Client: The target is a bacterial antibiotic biosynthesis monooxygenase, and my binder is a nanobody modelled against a site made of helices and strands.

Target sequence: MTESKTRYGFTGSFKTKPGKGADMIAILLQAAESVRTAKGCHLYIISQDEKDPDNIHVFETWDSREDHDNSLKMEDSKGLIAQAMPLLEGKPQGMSLKVFGGAGLK

Starting nanobody: QWQLVESGGGLVQAGGSLRLSCTASGFTFSILTMGWYRQTAGNEREWVAFIDTDGTTKYADSVKGRFTISRDNAKNTVYLQMNSLKPEDTAVYYCAALAAYSIFDFHWGQGTPVTVSS

Co-folded model of the target and the binder:
């Protein structure tokens, strides 16, 4: 693989308070609509653990780390992410990834 | 670089008051949602309050009516006024900041310990 095809990825997970997984998913899906307009975003995927409805995963791919970092400066005009704070039980955890491609990724 | 620096913690008698402060730097403060969490030994961190960018506030049921969160954007500072303190409020209090559209861009300060003696 060449460096010209390497993209930036991010994967993370967190727990919600018991019974709040669906509420969190709704918040994150609405936030994902705003991320669709961000420069360089290719995937922004919200997933739920099949064994634990309160365990939420996010997977992202971007053209570059810079594009991802710039998206963090977007204003949350609907206050959606603020509403996530009361629903968290633990600290969100994630990691940055080098993305070499894959089926479904352009 | 991001920095969140808490102050104002300490030892206080039950029924007393403390005011916690948190100064943020390294980002535009006015677009951050600010909040407070607390943690007792052996437990997960517990949300206490948030204040969003337009000043809307929300509180955990356990602190409603006793705690007040506020912000001063000119000083890049968020406050937690804690009144009518109880021994159950004993915890390390963490300032938190959350940028728009990323729950993983969630930053915590170093924490300031609060002990409420009975």
């Amino acid at each position: 693989m060449t460096e010209s095809k390497t993209r930036y990825g991010f994967t993370g997970s967190f727990k919600t308070k018991p019974g709040k997984g669906a509420d969190m998913i709704a918040i994150l899906l609405q936030a994902a609509e705003s991320v669709r307009t961000a420069k360089g975003c290719h995937l922004y995927i919200i997933s739920q653990d099949e064994k634990d409805p309160d365990n939420i995963h996010v997977f992202e791919t971007w053209d570059s780390r810079e594009d991802h970092d710039n998206s963090l400066k977007m204003e949350d005009s609907k206050g959606l992410i603020a509403q996530a704070m009361p629903l968290l039980e633990g600290k969100p955890q994630g990691m940055s990834l080098k993305v070499f491609g894959g089926a479904g990724l352009k | 670089q991001w920095q969140l620096v808490e102050s104002g913690g300490g030892l206080v008698q039950a029924g007393g008051s403390l005011r916690l402060s948190c100064t943020a730097s390294g980002f535009t403060f006015s677009i951050l949602t600010m909040g407070w969490y607390r943690q007792t030994a052996g437990n997960e961190r517990e949300w206490v309050a948030f204040i969003d960018t337009d000043g809307t506030t929300k509180y955990a049921d356990s602190v409603k009516g006793r705690f007040t969160i506020s912000r001063d954007n000119a000083k890049n500072t968020v406050y937690l006024q804690m009144n009518s303190l109880k021994p159950e409020d004993t915890a390390v209090y963490y300032c938190a900041a959350l940028a728009a559209y990323s729950i993983f861009d969630f930053h915590w300060g170093q924490g300031t310990p609060v002990t409420v003696s009975s």

Consultant: All the structures and outcomes here are computed, and none has been measured. Numbering runs sequentially along each chain, with no antibody scheme.

Client: The first round changes T to V at position 33, in CDR1. True or false: the variant binds less tightly than the start.

Consultant: False; it is predicted to bind more tightly and becomes the current lead. Both residues touch target A82 and M85, but valine replaces a hydroxyl with a methyl, which probably suits those nonpolar neighbours. Binder D52 also gains contact with target A82.

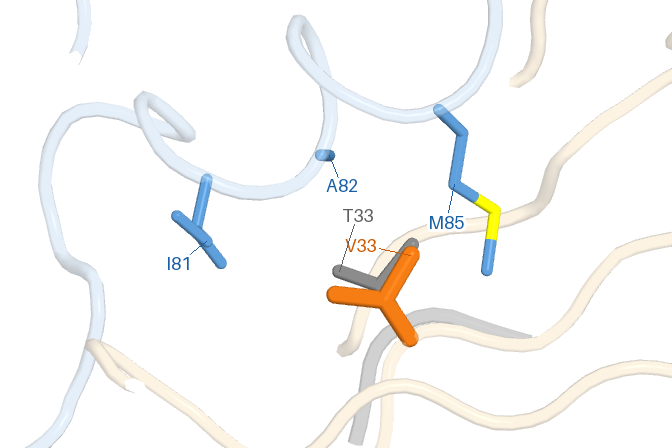
T to V at position 33 near target I81, A82 and M85, with the old side chain gray, the new one orange and target residues blue. In every panel, a dashed line is a polar contact in that particular model; the description keeps to bonds found in a majority of the models.

Client: Is L to I at position 98, in CDR3, likely to harm binding?

Consultant: Yes, it is predicted to be very harmful. Isoleucine still meets target I81 and M85, while binder F104 loses target Q93. Branching nearer the backbone may disturb the loop, but the contacts hardly explain so large a drop.

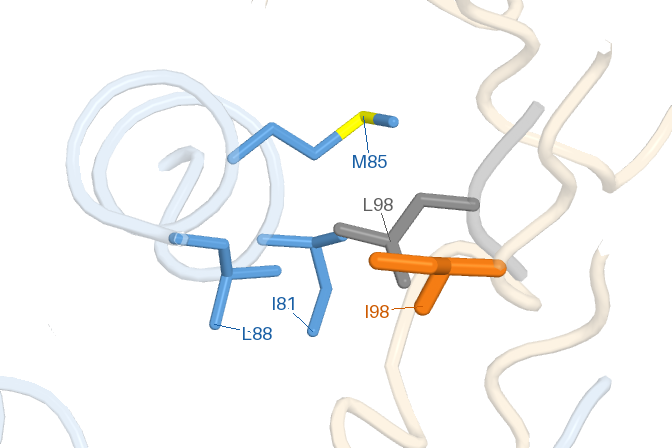
L to I at position 98, beside target I81, M85 and L88.

Client: Would D to W at position 52, in CDR2, hurt the binder's grip?

Consultant: Yes, predicted binding weakens greatly. Aspartate rests against target A82, whereas the variant has no reliable placement. The large ring may not fit, though that is a guess.

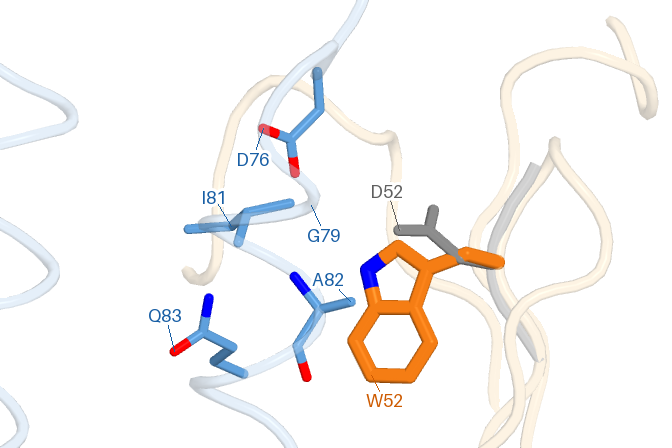
D to W at position 52, overlaid on the earlier pose near target G79, A82 and Q83.

Client: Rate V to Y at position 33.

Consultant: Very harmful, by prediction. The side chain trades target A82 and M85 for D76 and I81, and binder W47 and F50 lose target M85 and P86 respectively. Tyrosine seems too large for this patch.

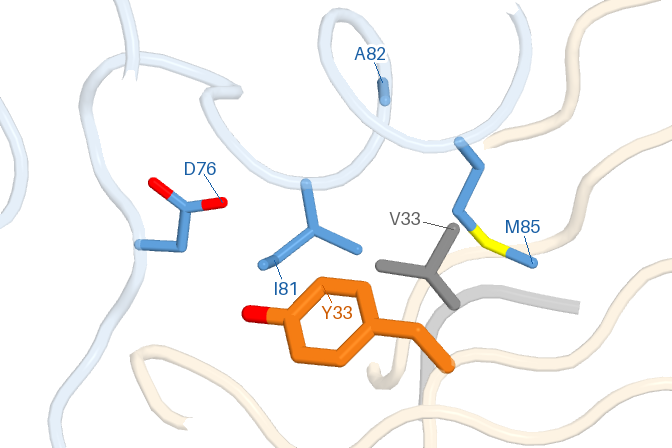
V to Y at position 33, with target D76, I81, A82 and M85.

Client: True or false: I to P at position 103, in CDR3, binds less tightly than the current lead.

Consultant: True, as modelled. Isoleucine reaches target F14, M24 and L88; proline meets L28 and I81 instead. Its short, rigid ring probably fills this hydrophobic pocket less well.

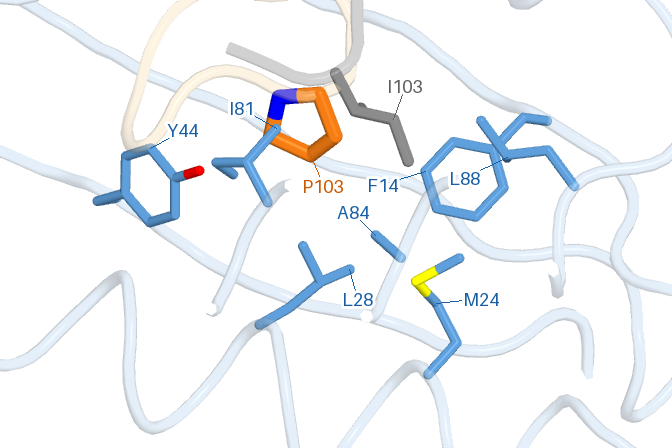
I to P at position 103, among target F14, M24, L28, I81 and L88.

Client: Is A to R at position 99, in CDR3, likely to be harmful?

Consultant: Yes, weaker binding is expected. Alanine only grazes target I81, while arginine lies against target L72. A long, charged side chain may be awkward beside that leucine.

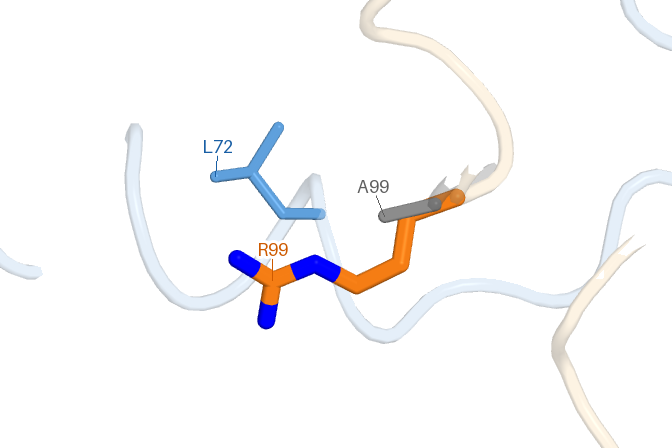
A to R at position 99, beside target L72.

Client: Would D to M at position 52 hurt the grip?

Consultant: Yes, the computed grip weakens. Methionine keeps target A82 and adds G79, but binder V33 and W47 both lose target M85. Extra bulk here seems to unsettle the neighbouring packing.

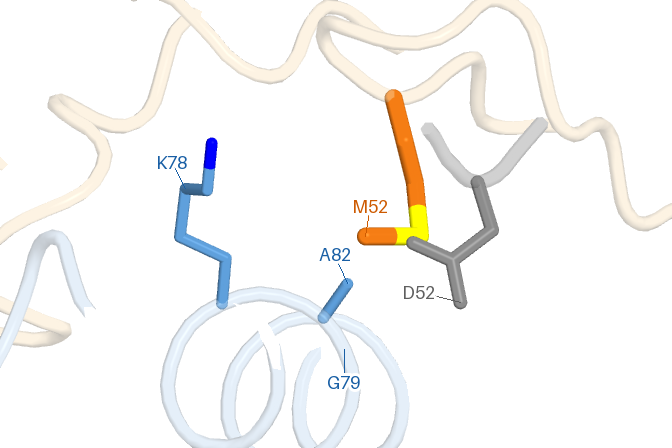
D to M at position 52, near target K78, G79 and A82.

Client: Rate F to L at position 104, in CDR3.

Consultant: Highly beneficial in the prediction, so this becomes the current lead. On the target's strands, leucine keeps F10, G12 and V58, gives up S13, F14, P92 and Q93, and adds T11 and G94. Binder I103 exchanges target M24 for L28 and P92. A smaller hydrophobic side chain may let the loop settle better.

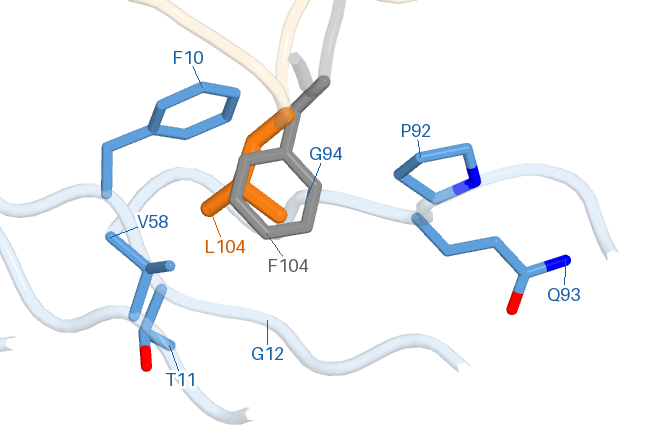
F to L at position 104, against target F10, T11, G12 and V58.

Client: True or false: F to Q at position 106, in CDR3, loosens binding.

Consultant: True, and the predicted loss is large. Phenylalanine contacts target M85, L88, K91 and P92, while the variant cannot be positioned with confidence. A polar amide is presumably a poor cover for this largely nonpolar surface.

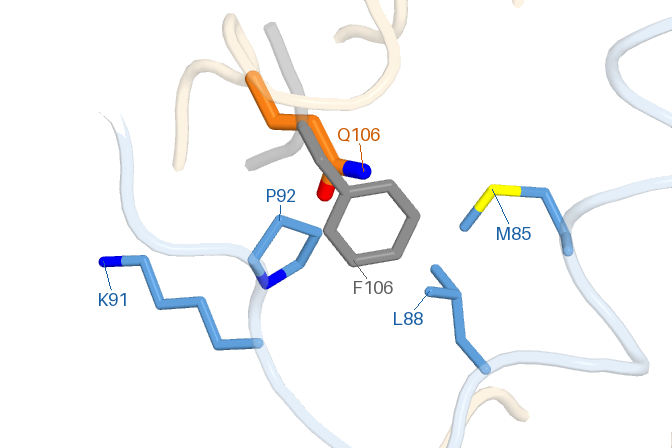
F to Q at position 106, with target M85, L88, K91 and P92.

Client: Are Y to E at position 101 and L to V at position 104, together in CDR3, likely to be harmful?

Consultant: Yes, modelled binding is far weaker. Tyrosine lies against target A31, S34, V35 and M74 through D76, and hydrogen-bonds to the E75 backbone; glutamate merely brushes target L72. Valine keeps target F10 but otherwise shifts to F14 and P92. Losing the ring is a plausible cause, though neither edit is isolated.

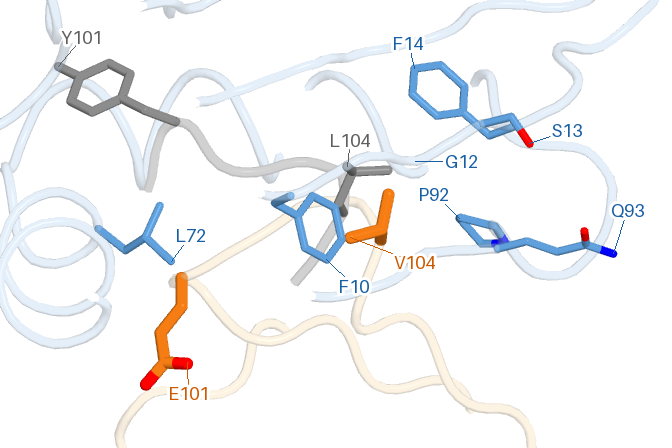
Y to E at position 101 and L to V at position 104, with target F10, F14, L72 and P92.

Client: Would A to S at position 99 with F to Y at position 106 hurt the grip?

Consultant: Yes, it is expected to weaken sharply. Serine touches target L72, as alanine now does. Tyrosine retains only target P92, and binder V33 loses target A82 and M85. A new backbone hydrogen bond from binder R45 to target G90 suggests a shifted nanobody, but the blame cannot be divided between the edits.

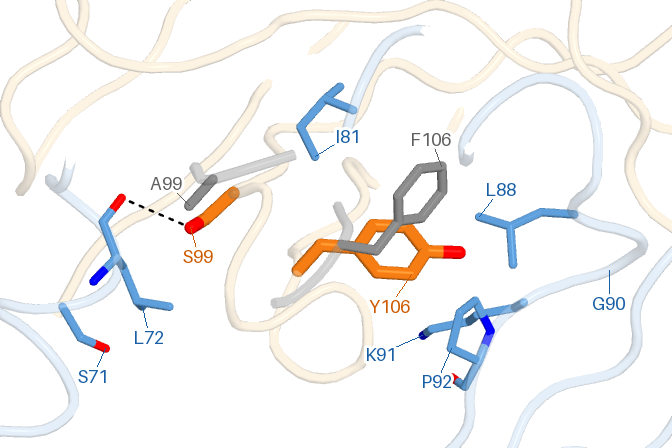
A to S at position 99 and F to Y at position 106, with target L72, L88, G90 and P92.

Client: Rate T to V at position 53, in CDR2.

Consultant: Neutral, by prediction, so the current lead stays. Neither residue makes lasting contact with the target, which probably explains it.

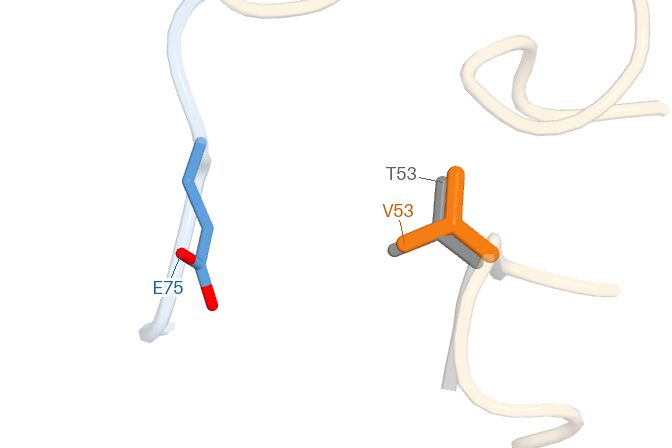
T to V at position 53, with target E75.

Client: True or false: I to Q at position 103 binds less tightly.

Consultant: True, computed binding falls a long way. Glutamine leaves target F14, L28, L88 and P92 and only skims Y44, E60, H68 and L72. Binder Y101 also loses its hydrogen bond to target E75. Taken with proline, this suggests the pocket needs a sizeable hydrophobic residue.

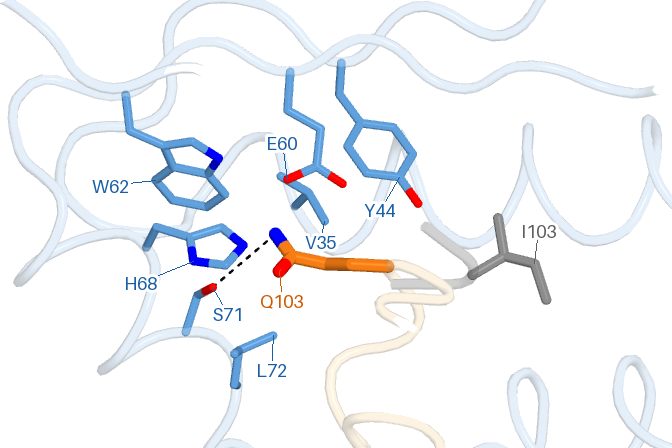
I to Q at position 103, with the old binder overlaid on the new pose near target Y44, E60, H68 and L72.

Client: Is T to I at position 56, in CDR2, with D to S at position 105, in CDR3, likely to be harmful?

Consultant: No, the pair is predicted to help, and both edits enter the current lead. Position 56 has no stable target contact either way. Aspartate touches target F10 and L72 and hydrogen-bonds to H68, while serine scarcely reaches L72. Binder F27, I31 and A100 gain target K73, E75 and L72 respectively, but other contacts go, including binder Y101's hydrogen bond to target Y44. This does not clearly explain the gain, and neither edit can take sole credit.

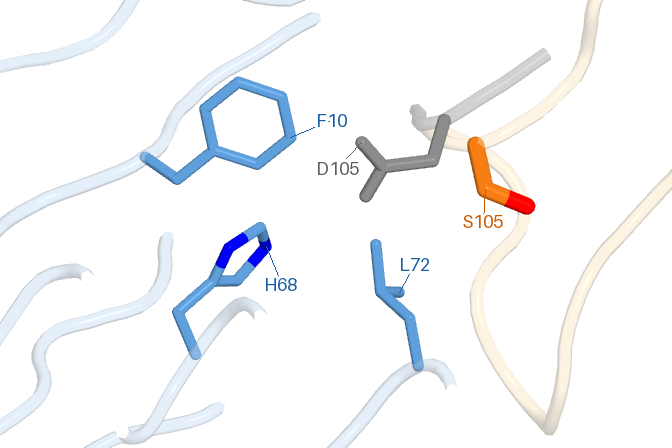
D to S at position 105, near target F10, H68 and L72.

Client: Would A to V at position 99 hurt the grip?

Consultant: Yes, modelled binding weakens. Valine presses on target L72 where alanine now only grazes it, but binder F27 loses target K73. As with arginine, room seems limited.

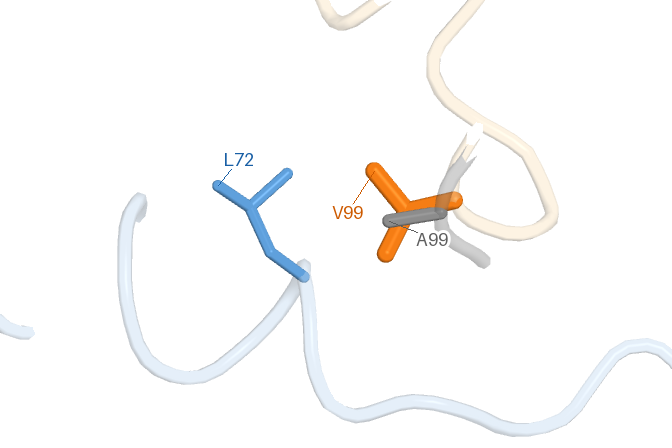
A to V at position 99, beside target L72.

Client: Rate A to R at position 100, in CDR3.

Consultant: Very harmful, the prediction says. Alanine's packing against target L72 and M74 gives way to a hydrogen bond with the M74 backbone, and binder F27 and I31 lose target K73 and E75. Arginine's bulk may push CDR1 away.

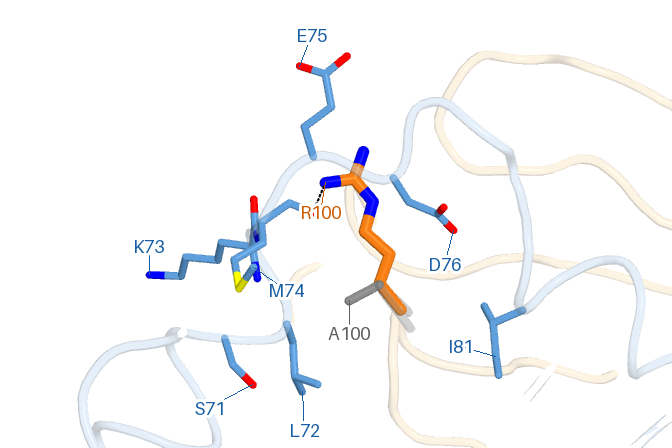
A to R at position 100, near target L72, K73, M74 and E75.

Client: Which design comes out best?

Consultant: The one with T to V at position 33, T to I at position 56, F to L at position 104 and D to S at position 105. It is predicted to bind far better than the start, with a confidently modelled interface.

Its sequence: QWQLVESGGGLVQAGGSLRLSCTASGFTFSILVMGWYRQTAGNEREWVAFIDTDGITKYADSVKGRFTISRDNAKNTVYLQMNSLKPEDTAVYYCAALAAYSILSFHWGQGTPVTVSS

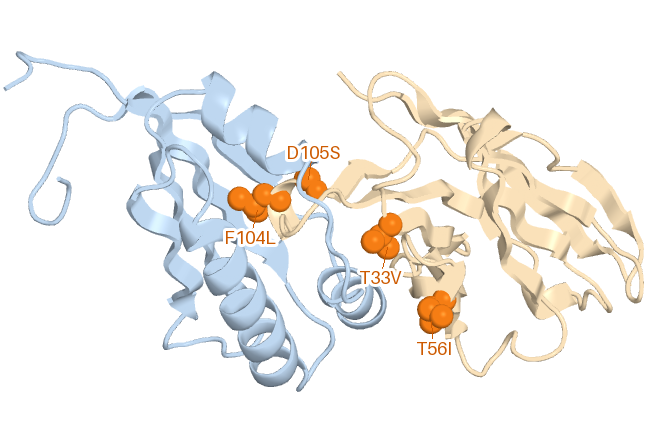
The final complex, with the target pale blue, the binder pale orange and side chains that differ from the start as orange spheres.

Client: So what does this target want from a binder?

Consultant: The predictions favor hydrophobic side chains of well-matched size. In CDR3, that means I103 against target F14, L28 and L88, L104 on the strands, F106 against target L88, K91 and P92, and the Y101 ring near target V35 and M74. Compact binder V33, alongside W47, F50 and L98, covers the helix around target M85.

They also favor alanine at binder positions 99 and 100, and S105 when paired with I56. They argue against bulk at 33, 52, 99 and 100, isoleucine at 98, proline at 103, and polar replacements at 103 and 106. An added contact or hydrogen bond seems worth little if the packing around it is lost.